The target is a protein containing a blue (type 1) copper domain, from Cyanobacterium, and the binder is a nanobody of 125 residues.

Target sequence: MVRAKTIVKSLLAVVALTGLAACQTELEVPNDAVSGDGTVDENVMLNTQPTISVAMNAEGREFSLDGDEEANPTLSVPQGSMVEVTFCSTGGTHDWVVDELNVATEQVSDGDECSTVQFTADQVGEFEYYCSVGNHREEGMVGVLIVE

Starting nanobody: QVQLQESGGGLVQPGGSLRLSCAASGFTFSGYAIGWFRQAPGKEREFVAASNWLGTYKNYADSVKGRFTISTDNAKNTVYLQMNSLNSGDTAVYYCAANNNYFDVTPDEGRYDYWGQGTQVTVSS

In silico complex, binder last:
Amino acid sequence: MVRAKTIVKSLLAVVALTGLAACQTELEVPNDAVSGDGTVDENVMLNTQPTISVAMNAEGREFSLDGDEEANPTLSVPQGSMVEVTFCSTGGTHDWVVDELNVATEQVSDGDECSTVQFTADQVGEFEYYCSVGNHREEGMVGVLIVE
Amino acid sequence: QVQLQESGGGLVQPGGSLRLSCAASGFTFSGYAIGWFRQAPGKEREFVAASNWLGTYKNYADSVKGRFTISTDNAKNTVYLQMNSLNSGDTAVYYCAANNNYFDVTPDEGRYDYWGQGTQVTVSS
Repeated sequence: MVRAKTIVKSLLAVVALTGLAACQTELEVPNDAVSGDGTVDENVMLNTQPTISVAMNAEGREFSLDGDEEANPTLSVPQGSMVEVTFCSTGGTHDWVVDELNVATEQVSDGDECSTVQFTADQVGEFEYYCSVGNHREEGMVGVLIVE
Repeated sequence: QVQLQESGGGLVQPGGSLRLSCAASGFTFSGYAIGWFRQAPGKEREFVAASNWLGTYKNYADSVKGRFTISTDNAKNTVYLQMNSLNSGDTAVYYCAANNNYFDVTPDEGRYDYWGQGTQVTVSS
């Protein structure tokens, strides 16, 4: 019966974000089964696929996690997670692209709204993420996404 | 309902060790960065350590580096704080907290969305 819109494991945050009434339809918490059974298993608490939220910025030829200075960081996420990348520019025009996963943000410029994309990290491996704008990739605007 | 529950606190002598645990109910830690904070009587709450679930990003306060270790156990949905070489300055209530931003191992307590009730650690001779 219940299904969660899992933009965020904010099913937990959804509980905390009950003020998002606009989308909040009807959810029931607390069990620990996975989807598929149980009638889709509302006897499950918030047993939705875990959502990994990543806040990524770009400036120059470097990506960085929000609040961190490391350039082009390696990102390790668990297999099976739903990953949501919120991508913003703090200088210049950039995007965030992972070819093997068929994921690409919109291009964003400094001062624009951020671009958000989601994908399921179901293939174990190491994948390049990069900026496709101009020659940024060739200039080293790349990093590694590890699904493990 | 989301709950974090710390355990493992208690009375310990200087130089001793304790391991704190934080278990979650109502959600799984696997999508979060998890932090430990502490508050001594009459003081502001301060950062101790944080890690994303996989342990690929970690941060420790300078006062605990080399003495405290944060770790996780996926099978038990549990985070640990191993505290060694304890001294009286480590006496505090210790809190576990979770941050929706998976890689955000910040000392800024305002970025943590969920908090436990705390467990008392007392170091006294």

The site spans the target's strand residues T51 to A55, L65 and L75 to V77, bordered by loops carrying P50, P78 and the acidic D66, D68 and E70. Numbering runs sequentially along each chain, without an antibody scheme. All structures and outcomes here are computed predictions, not assay results.

Each design mutates the nanobody and is compared with the incumbent, the best design so far.

## Design 1: N101->S, Y102->R, F103->Q

In CDR3, N101 grazes the target's S53, Y102 lies against I52 and forms a backbone hydrogen bond with S53, and F103 nestles among V54, L65, L75, S76 and V77. The predicted binding call for these mutations is a loss. No reliable pose emerges, and the starting design stays. Polar replacements probably suit this largely hydrophobic surface poorly, though no single mutation can be blamed.

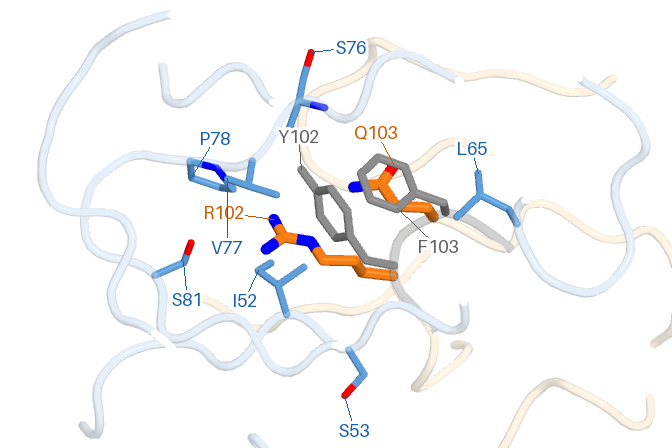
F103->Q and Y102->R laid onto the incumbent's pose near I52, S53, L65 and V77, with old side chains gray, new ones orange and target residues blue. Each close-up shows one of several predicted models, with close polar atoms joined by dashes; the text counts only contacts that most of the models share.

## Design 2: L54->S

L54, in CDR2, rests against the target's S76, V77 and P78. With the incumbent as the baseline, L54->S keeps predicted affinity about level and is not adopted. Serine makes no lasting contact and the pose shifts, suggesting that leucine's contacts are dispensable here.

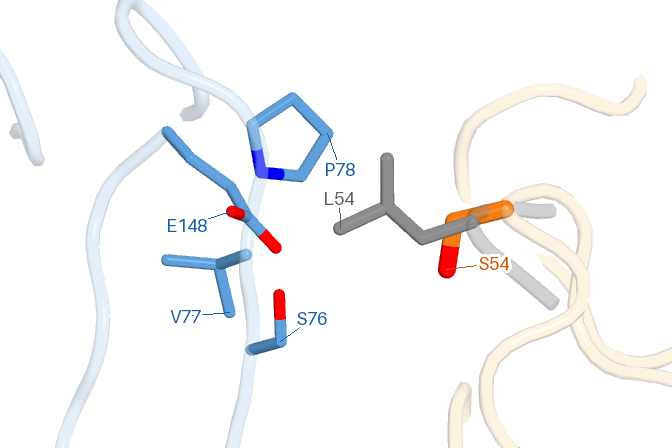
L54->S beside the target's S76, V77 and P78.

## Design 3: N101->Y

N101 only brushes the target's S53. With N101->Y applied, predicted binding is greatly enhanced, making this the incumbent. The pose shifts, and tyrosine lies along the target's S53, V54 and A55. Its flat ring probably covers strand surface that asparagine leaves exposed.

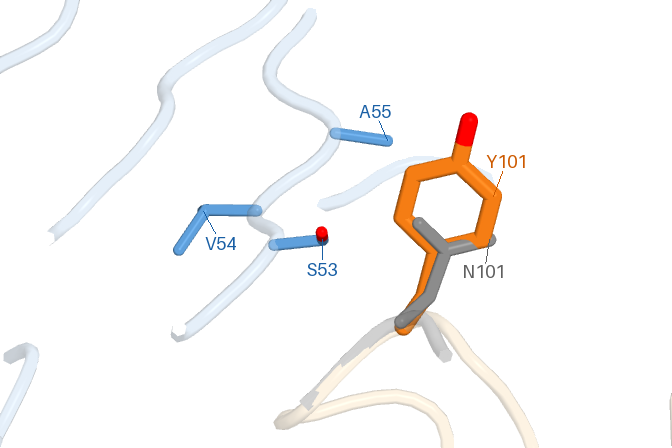
N101->Y beside the target's S53, V54 and A55.

## Design 4: Y101->P

Y101 now covers the target's S53 to A55. The Y101->P variant is predicted to reduce affinity sharply and is dropped. The complex has no dependable pose. Proline removes the aromatic ring and constrains the backbone, either of which could disrupt CDR3's fit.

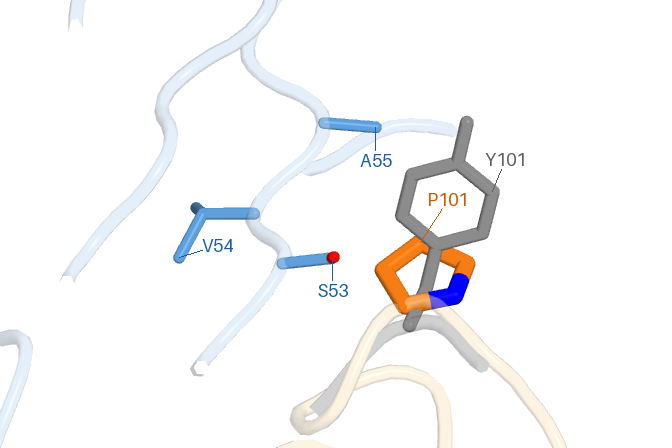
Y101->P laid onto the incumbent's pose near S53, V54 and A55.

## Design 5: F103->V

F103 sits among the target's V54, L65, L75 and S76. The computed call for F103->V is a large loss, so phenylalanine stays. No convincing pose is found. Valine is also hydrophobic, but probably too short to bridge these residues.

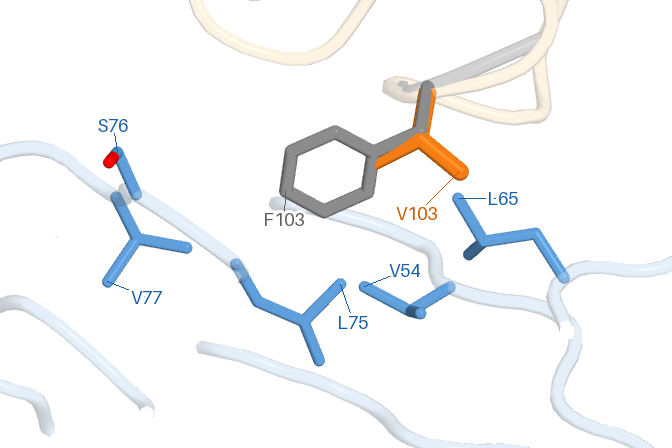
F103->V laid onto the incumbent's pose near V54, L65 and L75.

## Design 6: Y57->R

Y57, in CDR2, leans on the target's L65 and hydrogen-bonds to E70. Relative to the incumbent, Y57->R raises predicted affinity and is carried forward. In a shifted pose, arginine keeps the L65 contact and forms salt bridges with D68 and E70. It likely suits this boundary because its hydrocarbon stem can meet leucine while its positive tip reaches the acidic loop.

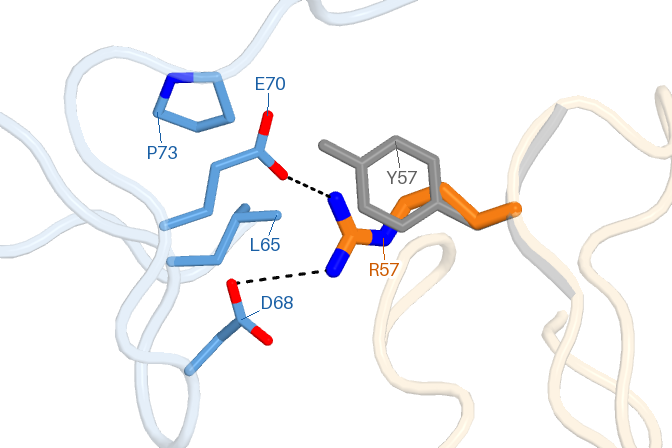
Y57->R near L65, D68 and E70, with the old binder laid onto the new pose.

## Design 7: G26->L, Y32->E, Y114->F

In CDR1, Y32 touches the target's K9, while G26 has no stable partner, and neither does Y114 in CDR3. With these mutations applied, binding is presumably reduced, and the incumbent stands.

E32 keeps the K9 contact and adds a salt bridge to it, L26 grazes A13, and F114 stays clear of the target. Elsewhere, the binder's L54 loses the target's V77. The cause cannot be isolated, but a new salt bridge evidently guarantees no overall gain.

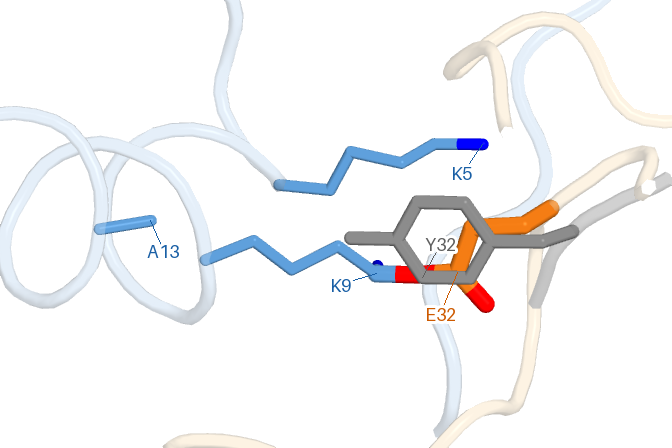
Y32->E near the target's K5, K9 and A13.

## Design 8: F27->S, L54->F, N100->T

F27, in CDR1, makes no consistent contact, and L54 meets the target's S76, V77, P78 and E148. N100, in CDR3, lies against K9 and S10, with a backbone hydrogen bond to K9. This variant is predicted to enhance affinity and becomes the incumbent.

The pose shifts: F54 rests on P78 alone, T100 skims S53, and S27 remains unengaged. These sparser contacts do not explain the gain, and no mutation can take individual credit.

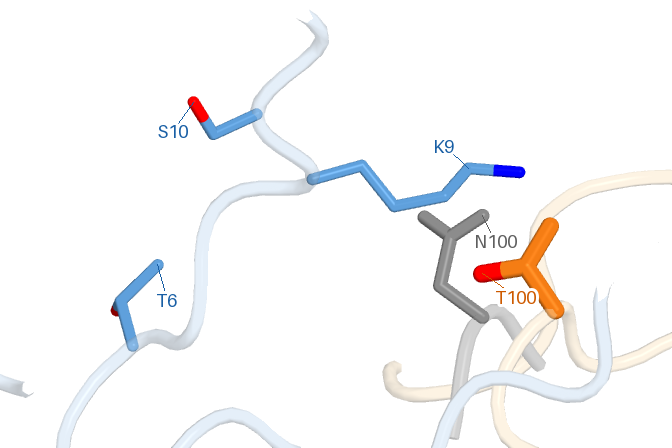
N100->T near the target's T6, K9 and S10.

## Design 9: Y102->F

Y102 lies against the target's I52, its backbone bonded to that of S53. The predicted call for Y102->F is a large loss, so tyrosine stays. Phenylalanine retains both interactions, while the pose shifts and the binder's F54 picks up the target's V77. The missing hydroxyl appears important, but the contacts do not reveal why.

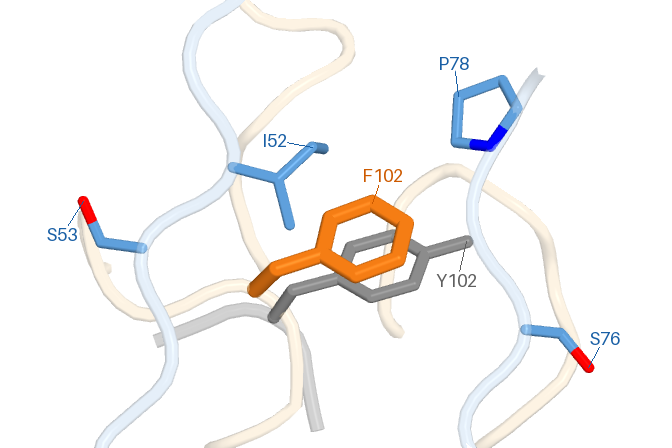
Y102->F near the target's I52 and S53.

## Design 10: R57->G

R57 touches the target's L65 and pairs with D68 and E70. Against the incumbent, R57->G lowers predicted affinity steeply and is discarded. The pose becomes uncertain. Glycine presumably gives up both the hydrophobic contact and the charge pairing, and may also loosen CDR2.

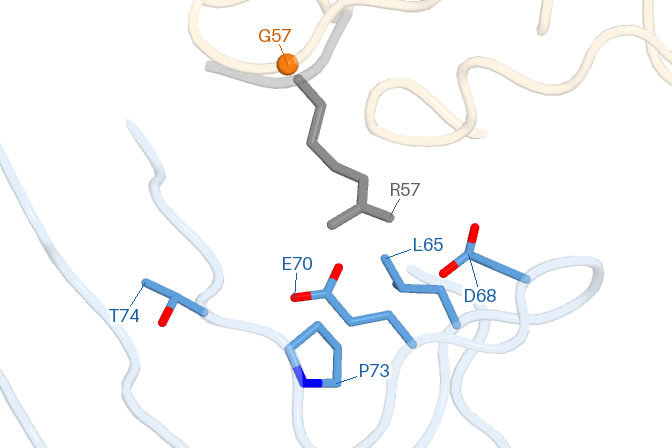
R57->G laid onto the incumbent's pose near L65, D68 and E70.

## Design 11: Y101->W, Y102->E

These neighboring tyrosines cover the target's strand from I52 to A55. With both mutations applied, modelled binding is greatly reduced, and neither is kept. No trustworthy pose results. Tryptophan may be too bulky, or glutamate ill-suited to I52; changing Y102 alone is already costly in design 9, so tryptophan's effect remains unknown.

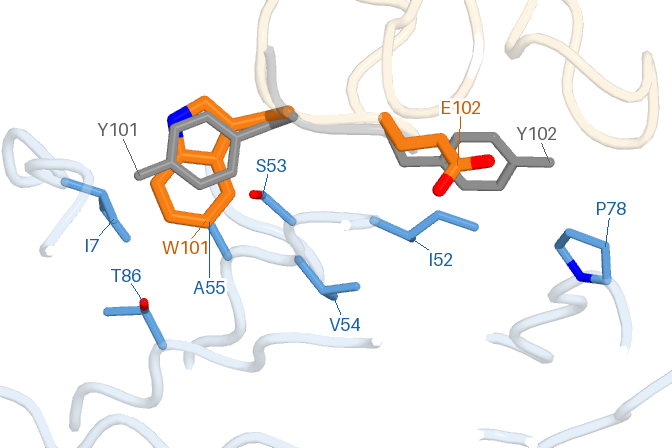
Y101->W and Y102->E laid onto the incumbent's pose near I52, S53, V54 and A55.

## Design 12: S30->K, D104->S

S30, in CDR1, lightly touches the target's P50, and D104, in CDR3, brushes D66. The pair is predicted to be an affinity-enhancing change and gives the new incumbent.

The pose shifts, with K30 still only grazing P50 and S104 holding no contact. Removing a negative charge beside D66 may relieve repulsion, and both mutations make the binder more positive toward an acidic target. Their contributions cannot be separated.

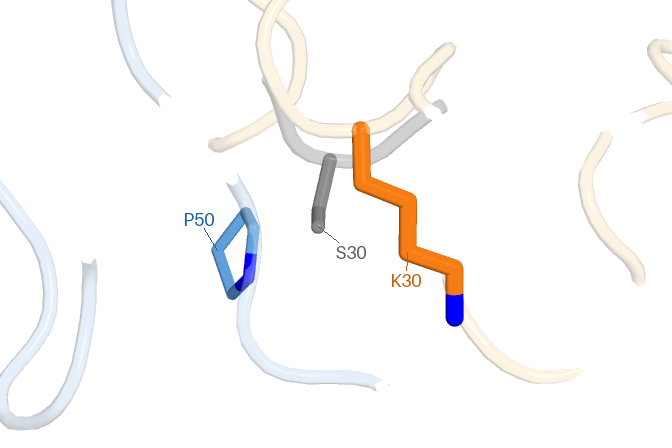
S30->K beside the target's P50.

## Design 13: S27->D

S27 has no regular partner on the target. The computed call for S27->D is essentially no change, and serine stays. Aspartate finds no partner either, so this position probably lies outside the working interface.

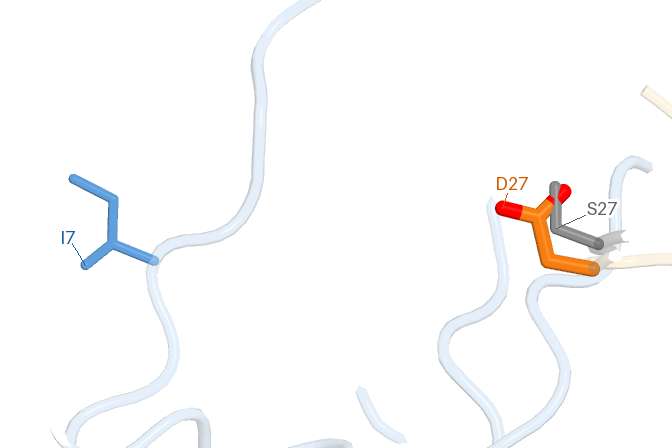
S27->D with the target's I7.

## Design 14: F103->L

F103 reaches the target's V54, L65, L75, S76 and V77. Compared with the incumbent, F103->L lowers predicted affinity markedly and is set aside. In the shifted pose, leucine retains only L65 and L75, and the binder's T56 loses the target's S76. As with valine, an aliphatic side chain seems unable to fill the space the ring occupies.

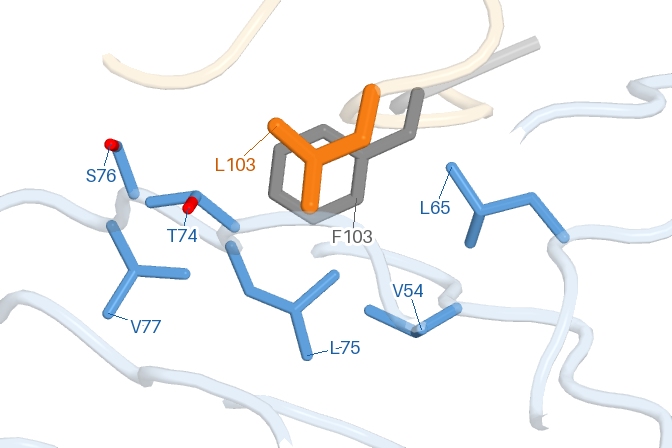
F103->L among the target's V54, L65, L75, S76 and V77.

## Design 15: T100->S

T100 makes glancing contact with the target's S53. With T100->S applied, binding is presumably maintained, and the incumbent stands. Serine touches S53 just as lightly, suggesting that threonine's methyl group adds little.

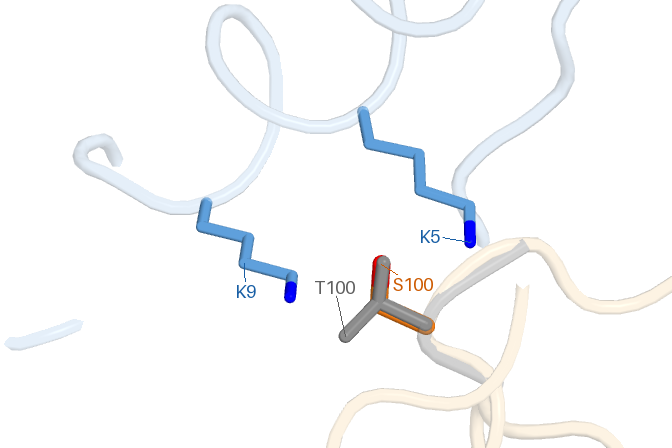
T100->S near K5 and K9, with the old binder laid onto the new pose.

## Design 16: G31->V, Y101->I

G31, in CDR1, skims the target's P50, T51 and I52, while Y101 covers S53 to A55. This variant is predicted to reduce affinity severely and is dropped. No credible pose is obtained. Isoleucine lacks tyrosine's flat face, and valine may crowd the strand, so either could be responsible.

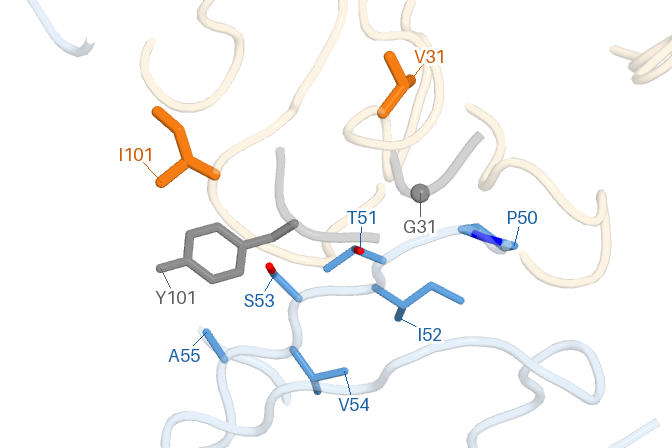
Y101->I and G31->V laid onto the incumbent's pose along P50 to A55.

## Design 17: T100->I, Y101->F

T100 brushes the target's S53, and Y101 lies along S53, V54 and A55. The predicted call for the pair is little change, so the incumbent remains. Both replacements preserve those contacts, and the binder's F54 gains the target's P50. Position 101 seems to depend on its ring more than its hydroxyl, unlike position 102.

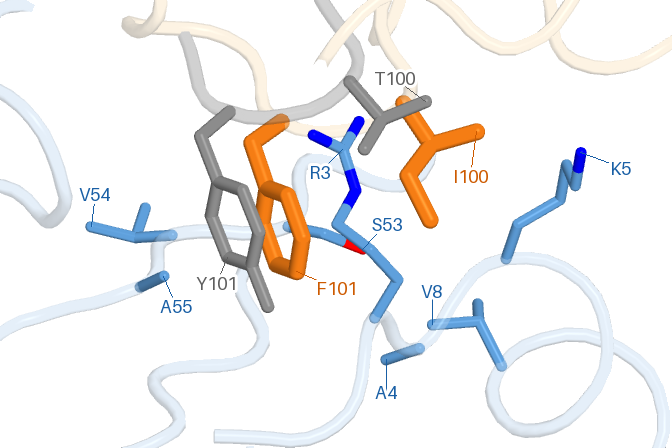
Y101->F and T100->I with the target's S53, V54, A55 and R3 to K5.

## The overall best design

Design 12 is the best, with a confidently modelled interface and predicted binding far better than the start. It carries F27->S, S30->K, L54->F, Y57->R, N100->T, N101->Y and D104->S.

Final nanobody: QVQLQESGGGLVQPGGSLRLSCAASGSTFKGYAIGWFRQAPGKEREFVAASNWFGTRKNYADSVKGRFTISTDNAKNTVYLQMNSLNSGDTAVYYCAANTYYFSVTPDEGRYDYWGQGTQVTVSS

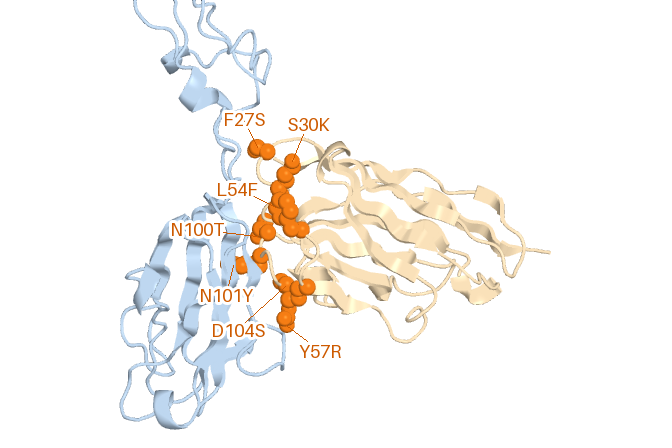
The final complex, with the target pale blue, the binder pale orange and side chains that differ from the start as orange spheres.

The predictions favor an aromatic run in CDR3 laid against the target's strands. Binder position 101 wants tyrosine, or apparently phenylalanine, over S53 to A55. Position 102 wants tyrosine specifically, beside I52 and with its backbone bonded to S53. Position 103 wants phenylalanine in the patch around V54, L65 and L75.

At the acidic edge, the predictions favor arginine at 57, reaching D68 and E70. The binder's R111 pairs with D66 and its T56 rests on S76, though neither is varied here. Binder positions 27, 54 and 100 appear more tolerant.

The mutations to avoid, by these predictions, are proline at 101, loss of the hydroxyl at 102, smaller aliphatic side chains at 103 and glycine at 57.